# Substitutions in a nanobody designed against a Citrobacter freundii Dabb family protein

The target is a Dabb family protein from Citrobacter freundii.

Target sequence: MIRHIVFLSLRKEISKRSVECLMRYFEYVANNVEGCMGFEWGENICNEDVRAGYTHCVVISFRSLIAKETYLILDEHQKLSARLRMAASDIAVADIDVSNVI

Starting nanobody, numbered sequentially along the chain: QVQLVESGGGLVQAGGSLRLSCAASGISEKLSEAAWYRQDPGKQRALVARIFSKGRTNYDDSVKGRFTISRDNAKNTVHLQMNSLKPEDTAVYYCNAFDVAEMEDYWGQGTQVTVSS

Backbone model:
Amino acid sequence: MIRHIVFLSLRKEISKRSVECLMRYFEYVANNVEGCMGFEWGENICNEDVRAGYTHCVVISFRSLIAKETYLILDEHQKLSARLRMAASDIAVADIDVSNVI
Amino acid sequence: QVQLVESGGGLVQAGGSLRLSCAASGISEKLSEAAWYRQDPGKQRALVARIFSKGRTNYDDSVKGRFTISRDNAKNTVHLQMNSLKPEDTAVYYCNAFDVAEMEDYWGQGTQVTVSS
């Protein structure tokens, strides 16, 4: 199982409603892939000095690397990526393999 | 001009059933997601159930096994079958829909569900 982790520094002028709509669009795109096992998002509630200015986090669980790669090449993912770049001043991504993690 | 119209609420005794319906109009494309929320007095709306365009569903833990969300894409309708109702299920229930083409969500006016002991 692959965790596709996306940290976002969303611009301050974006309303909470717009963030929620963006996240629903994000989830819609992820669910176009058969291997999408889950989608979670939330505001960053970290109070530590190391939060690095990221305001939100999205975690997508994929059955396999193939499923994640299929997601990345979707036409809808290109539209999503453009919307994320408009909404966020910074985006950071990590992919972790949790198949053997206890 | 998207419009959501809810129906099917009312008064029912504990252990009873209700079926909520939500009809959508003014949509240019299929809804990508539809949901039912509930609102308790003095609280924010809380998710009860969601259904995606491809049929995947999510439920709040408190309603799993008792409630079933379903959709009819041809009629642009969404239903919530509410079985084994409890007094704690008493709330105003709202239909919510997300239009992926417009990137907008829409809300119905709400329908009261009252479960008497």

All structures and binding outcomes here are computed predictions, with no measured affinities behind them.

## 1. Mutant S53L/K54S

With S53L and K54S in CDR2, computed binding goes down relative to the starting design. Binder S53 originally grazes target Y28, and K54 grazes target N31 and N32. The mutant cannot be placed reliably on the target, and such faint original contacts do not explain why. The starting sequence remains the working design.

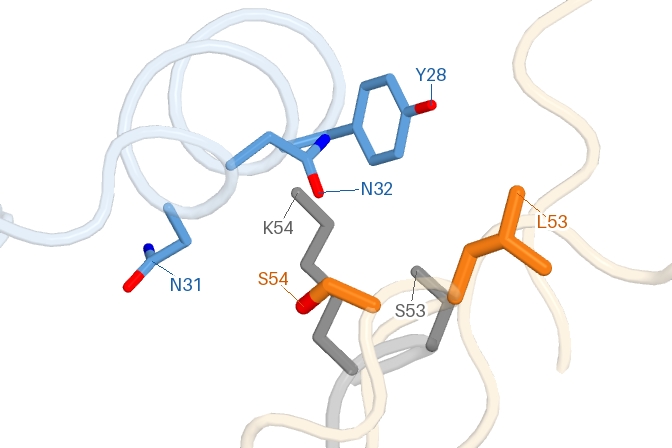
S53L and K54S beside target Y28, N31 and N32, with old side chains in gray, new ones in orange and target residues in blue. The close-ups each come from a single predicted structure, whose polar contacts are dashed; the text counts only contacts that most of the models share.

## 2. Mutant S32N

The CDR1 substitution S32N has a negative predicted effect. Binder S32 rests against target Y28. Asparagine is also polar, though larger, and with it the binding geometry becomes uncertain, leaving no contacts from which to infer a cause. The serine stays.

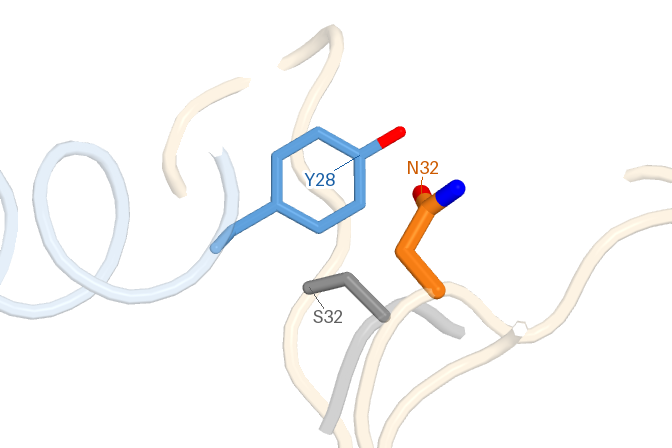
S32N beside target Y28.

## 3. Mutant E104D

E104D, in CDR3, improves the modelled interface. Both acids form a salt bridge with target R17, so the contacts alone do not account for the gain. Aspartate is shorter by a methylene group and may hold the charge in place with less flexibility to lose. This mutant becomes the working design.

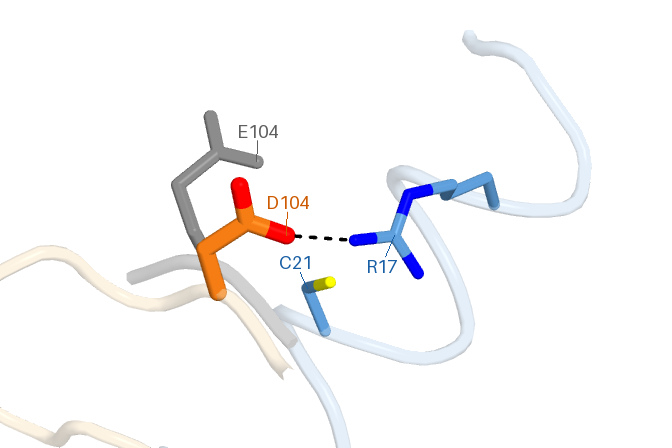
E104D with target R17 and C21.

## 4. Mutant R50H/F52M

When R50H and F52M enter CDR2 together, computed binding goes down sharply. Binder R50 forms a salt bridge with target E27, while F52 lies against the same glutamate. Histidine is shorter than arginine and mostly neutral, and methionine lacks a flat ring. Either could explain why no dependable complex emerges, and neither is kept.

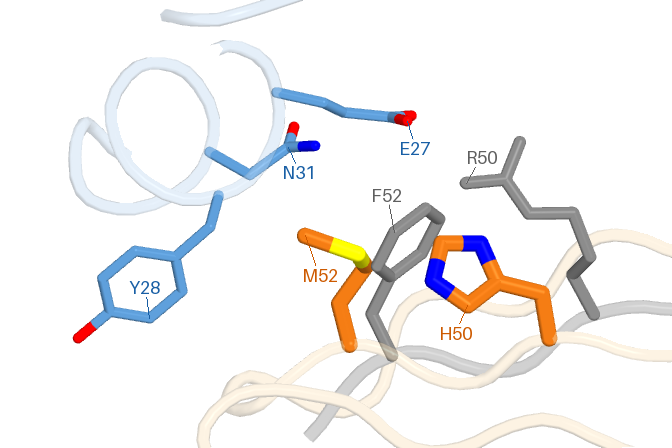
R50H and F52M with target E27, Y28 and N31.

## 5. Mutant E33T/M103F

The predicted effect of E33T in CDR1 with M103F in CDR3 is negative. Binder E33 pairs with the charge of target R24, and M103 nestles against target L22, Y25 and R83. The mutant removes that acid and exchanges a flexible chain for a rigid ring, but its placement is too uncertain to show which matters. The working design is unchanged.

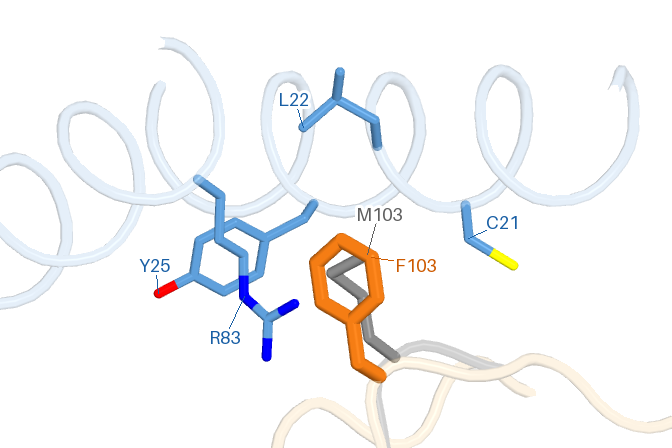
M103F with target C21, L22, Y25 and R83.

## 6. Mutant S53D/R56K

Combining S53D and R56K in CDR2 makes computed binding go up. Binder S53 has no persistent partner, whereas D53 lies against target Y28 and hydrogen-bonds to it, as suits a carboxylate near a tyrosine hydroxyl. K56 keeps the hydrogen bond that R56 makes to target N31, settles against that residue and also bonds to the backbone of target C36. Either substitution may contribute, and both are carried forward.

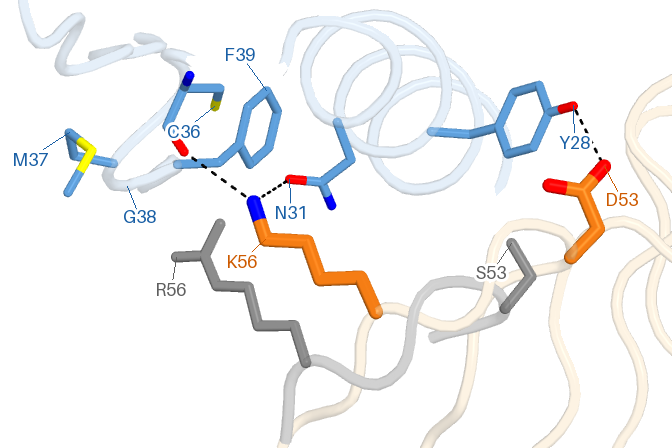
S53D and R56K with target Y28, N31 and C36.

## 7. Mutant S32N/K54N

With S32N and K54N, the modelled interface improves. Binder N32 preserves the serine's contact with target Y28 and adds a hydrogen bond. Binder N54 bonds to the backbone of target N31, where the lysine only brushed target N32. Nearby, binder K56 trades its earlier hydrogen bond with target N31 for bonds to the backbone of N31 and V33.

S32N alone was unfavorable in mutant 2, so its value may depend on the reshaped CDR2, or K54N may supply the gain. Both join the working design.

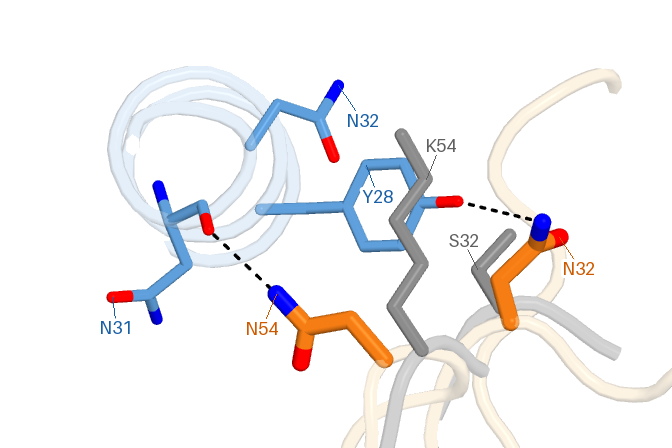
S32N and K54N with target Y28, N31 and N32.

## 8. Mutant D53E/F98W

D53E and F98W together have a strongly negative predicted effect. In the working design, D53 hydrogen-bonds to target Y28, and F98 in CDR3 fits against the helical target residues C21, R24 and Y25. Both substitutions preserve chemical character but add size. No reliable binding mode is found, perhaps because one of these sites has little spare room, and the pair is dropped.

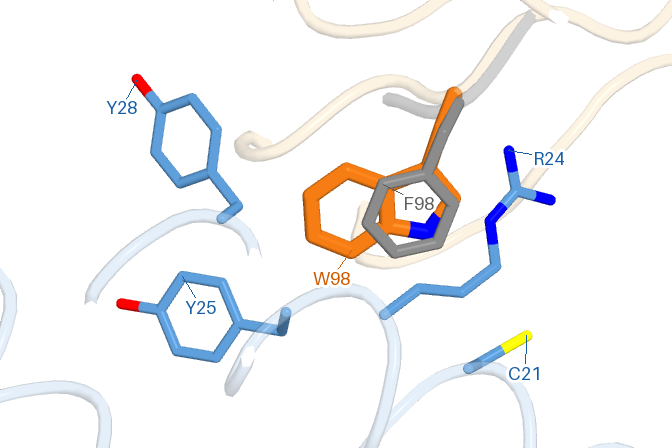
F98W with target C21, R24, Y25 and Y28.

## 9. Mutant D53G/N96H

The modelled interface deteriorates greatly with D53G and N96H. Glycine removes the binder side chain that engages target Y28, while histidine puts a bulkier ring where binder N96 hydrogen-bonds to target R24. Losing either interaction could matter, but the mutant's position on the target is unresolved. D53 and N96 are retained.

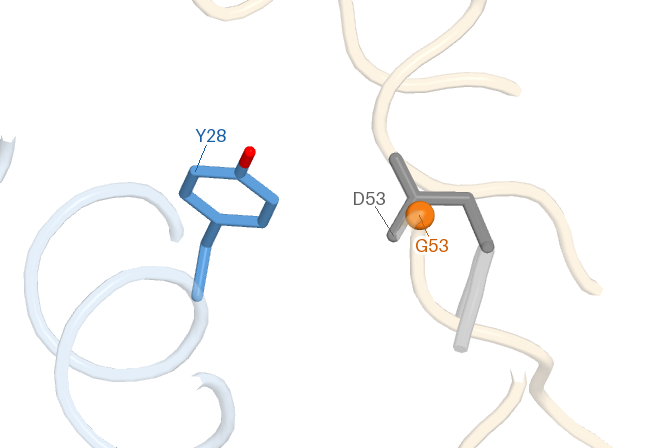
D53G beside target Y28.

## 10. Mutant F52R/F98Y

For F52R with F98Y, computed binding goes down steeply. Binder F52 covers target E27, Y28 and N31, and F98 covers target C21, R24 and Y25. The substitutions bring a charge and a hydroxyl into these close contacts, where burying polar groups may be costly. No trustworthy complex is available to confirm this, and both phenylalanines stay.

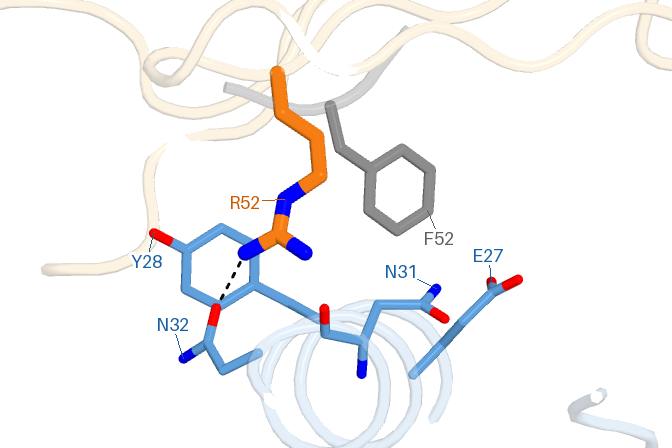
F52R with target E27, Y28, N31 and N32.

## 11. Mutant N54D/N96D

N54D and N96D cause the modelled interface to deteriorate markedly. Binder D96 turns the hydrogen bond with target R24 into a salt bridge, but D54 loses the bond to the backbone of target N31. The hydrogen bonds from binder N32 to target Y28 and from binder K56 to the target C36 backbone also disappear.

An aspartate side chain cannot donate a hydrogen bond as asparagine can, which may unsettle this network. The new charge pair does not appear to compensate, and the mutant is set aside.

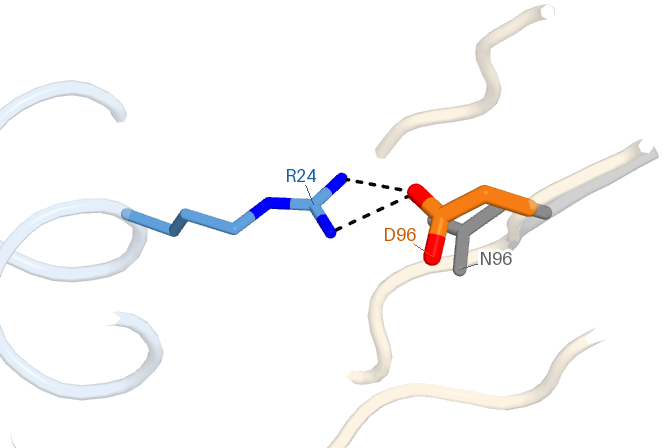
N96D beside target R24.

## 12. Mutant R50K/F52L/D53T/D105W

The predicted effect of R50K, F52L, D53T and D105W is strongly negative. The CDR2 substitutions alter the binder's salt bridge with target E27, its aromatic contact with E27, Y28 and N31, and its hydrogen bond to Y28. In CDR3, tryptophan replaces an acid paired with target R17 and R24. With so much changed and no credible placement, the cause cannot be isolated. None is adopted.

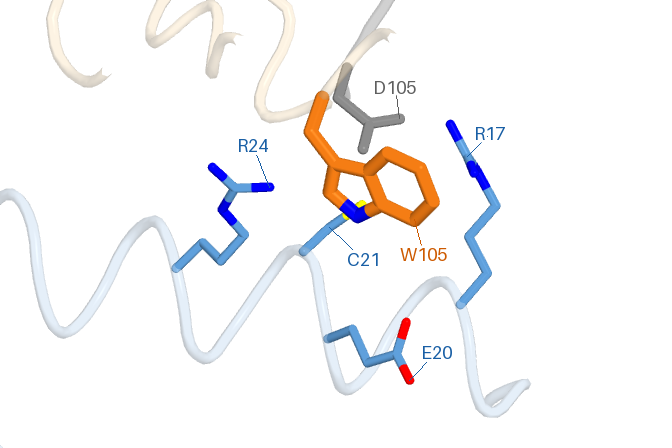
D105W with target R17, E20, C21 and R24.

## 13. Mutant R50Q/N58D

Computed binding goes down with R50Q and N58D, both in CDR2. Binder Q50 offers target E27 a hydrogen bond in place of a salt bridge, and D58 loses the asparagine's light touch on E27. Binder E33 now lies close to that same negative charge. Binder N32 loses its hydrogen bond to target Y28, and K56 exchanges its backbone bond to target N31 for another bond to that residue.

A more negative binder surface probably suits E27 poorly. The working design stands.

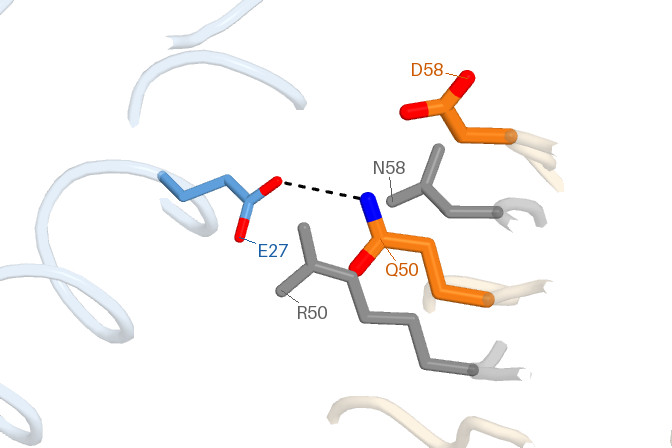
R50Q and N58D around target E27.

## 14. Mutant E33T/N58K/M103F/D105E

E33T, N58K, M103F and D105E together have a positive predicted effect. Binder K58 forms a salt bridge with target E27, which the asparagine only skimmed, and hydrogen-bonds to the backbone of target F39. F103 takes over the methionine's contacts with target C21, L22, Y25 and R83.

Elsewhere, interactions are lost. Binder T33 gives up the salt bridge with target R24 and merely brushes Y28, while binder E105 leaves target R17 and R24 and approaches the like charge of E20. The hydrogen bonds from binder N96 to target R24 and from binder K56 to the target N31 backbone also go.

E33T and M103F were unfavorable in mutant 5, so K58 is a plausible source of the gain, though it is never tested alone. The whole set enters the working design.

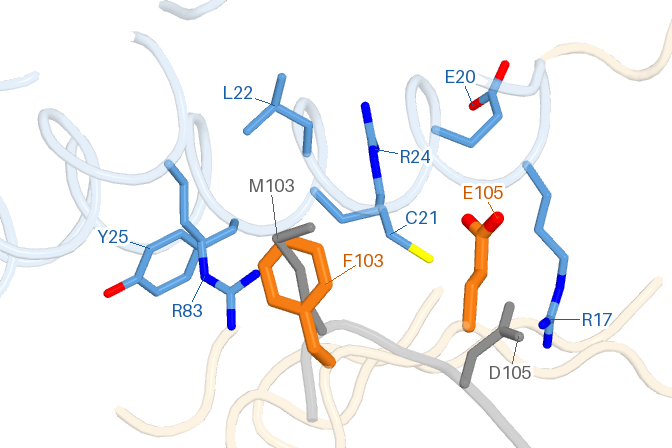
M103F and D105E with target R17, E20, C21, L22, R24, Y25 and R83.

## 15. Mutant N32P

With N32P, the modelled interface deteriorates severely. Binder N32 lies against target Y28 and hydrogen-bonds to it, whereas proline makes no lasting contact. Proline lacks a polar side chain and also constrains the backbone, which may distort CDR1. The bond from binder N96 to target R24 returns without making up the loss, and the asparagine is kept.

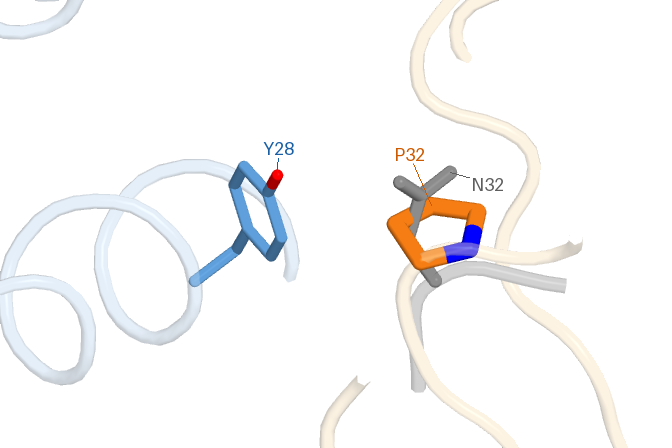
N32P beside target Y28.

## 16. Mutant T33A/R50Q

T33A with R50Q sends computed binding far down. Binder T33 has only marginal contact with target Y28, while R50 pairs with target E27, despite sitting near the like charge of target R24. The mutant yields no convincing complex. Loss of the salt bridge is the likelier cause, in line with mutant 13, but R50Q is isolated in neither. Both substitutions are discarded.

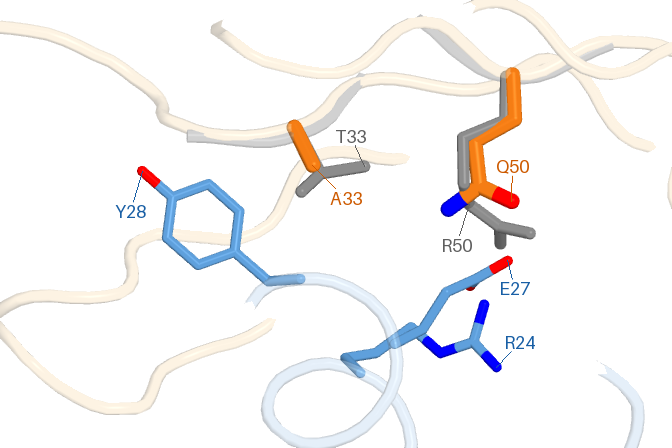
T33A and R50Q, laid onto the earlier design's pose, with target R24, E27 and Y28.

## 17. Mutant N32D/K56R/V100Q/F103Y

N32D, K56R, V100Q and F103Y produce a large negative predicted effect. The first two alter the binder's hydrogen-bonding partners for target Y28 and for target N31, V33 and C36. The others add polarity where binder V100 meets target Y25 and Y28, and where F103 meets target C21, L22, Y25 and R83. Polar groups may suit this largely hydrophobic patch poorly, but the placement is too doubtful to tell. The working design is retained.

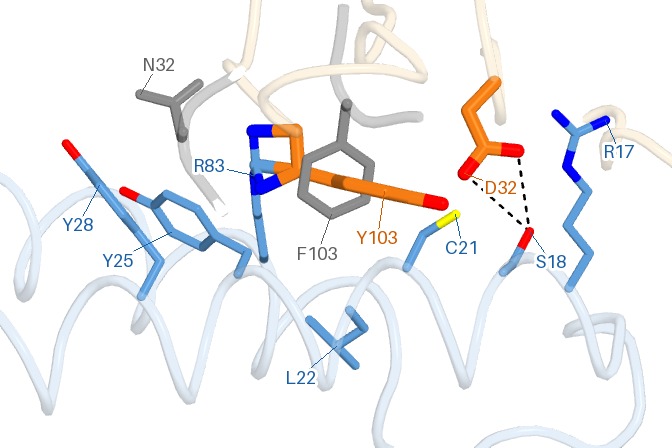
N32D and F103Y with target C21, L22, Y25, Y28 and R83.

## Final design and what the predictions favor

Mutant 14 is the best design overall, with a confidently modelled interface and far better predicted binding than the start. It carries S32N, E33T, S53D, K54N, R56K, N58K, M103F, E104D and D105E.

Final sequence: QVQLVESGGGLVQAGGSLRLSCAASGISEKLNTAAWYRQDPGKQRALVARIFDNGKTKYDDSVKGRFTISRDNAKNTVHLQMNSLKPEDTAVYYCNAFDVAEFDEYWGQGTQVTVSS

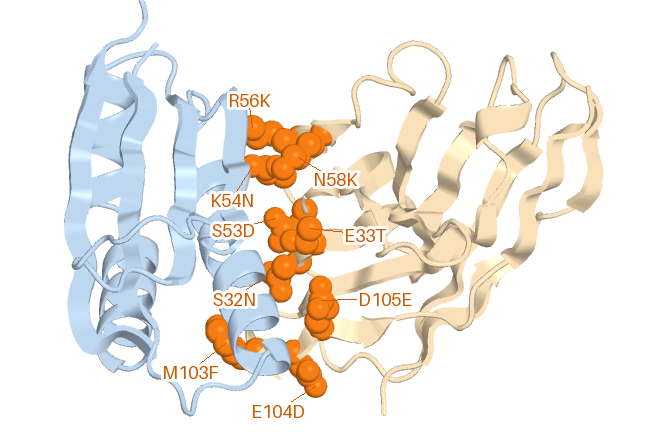
The whole final complex, with the target in pale blue, the binder in pale orange and side chains that differ from the start as orange spheres.

The predictions favor a binder that covers the target's helical surface with nonpolar side chains: F98, V100 and F103 over target C21, L22, Y25 and Y28, and F52 beside target E27, Y28 and N31. Around these, they favor short polar residues, binder N32 and D53, against target Y28, and hydrogen-bond donors, binder N54 and K56, facing target N31 and the backbone of V33 and C36. Charges are best matched by binder R50 and K58 at target E27, and by the short acid D104 at target R17. Salt bridges to target R24 appear dispensable, as the final design has none.

The predictions disfavor proline at binder position 32, removing positive charge or adding acids near target E27, replacing F52, and enlarging F98 or adding polarity to the hydrophobic patch. Most of these preferences come from combined substitutions, so they are firmer for regions than for individual residues.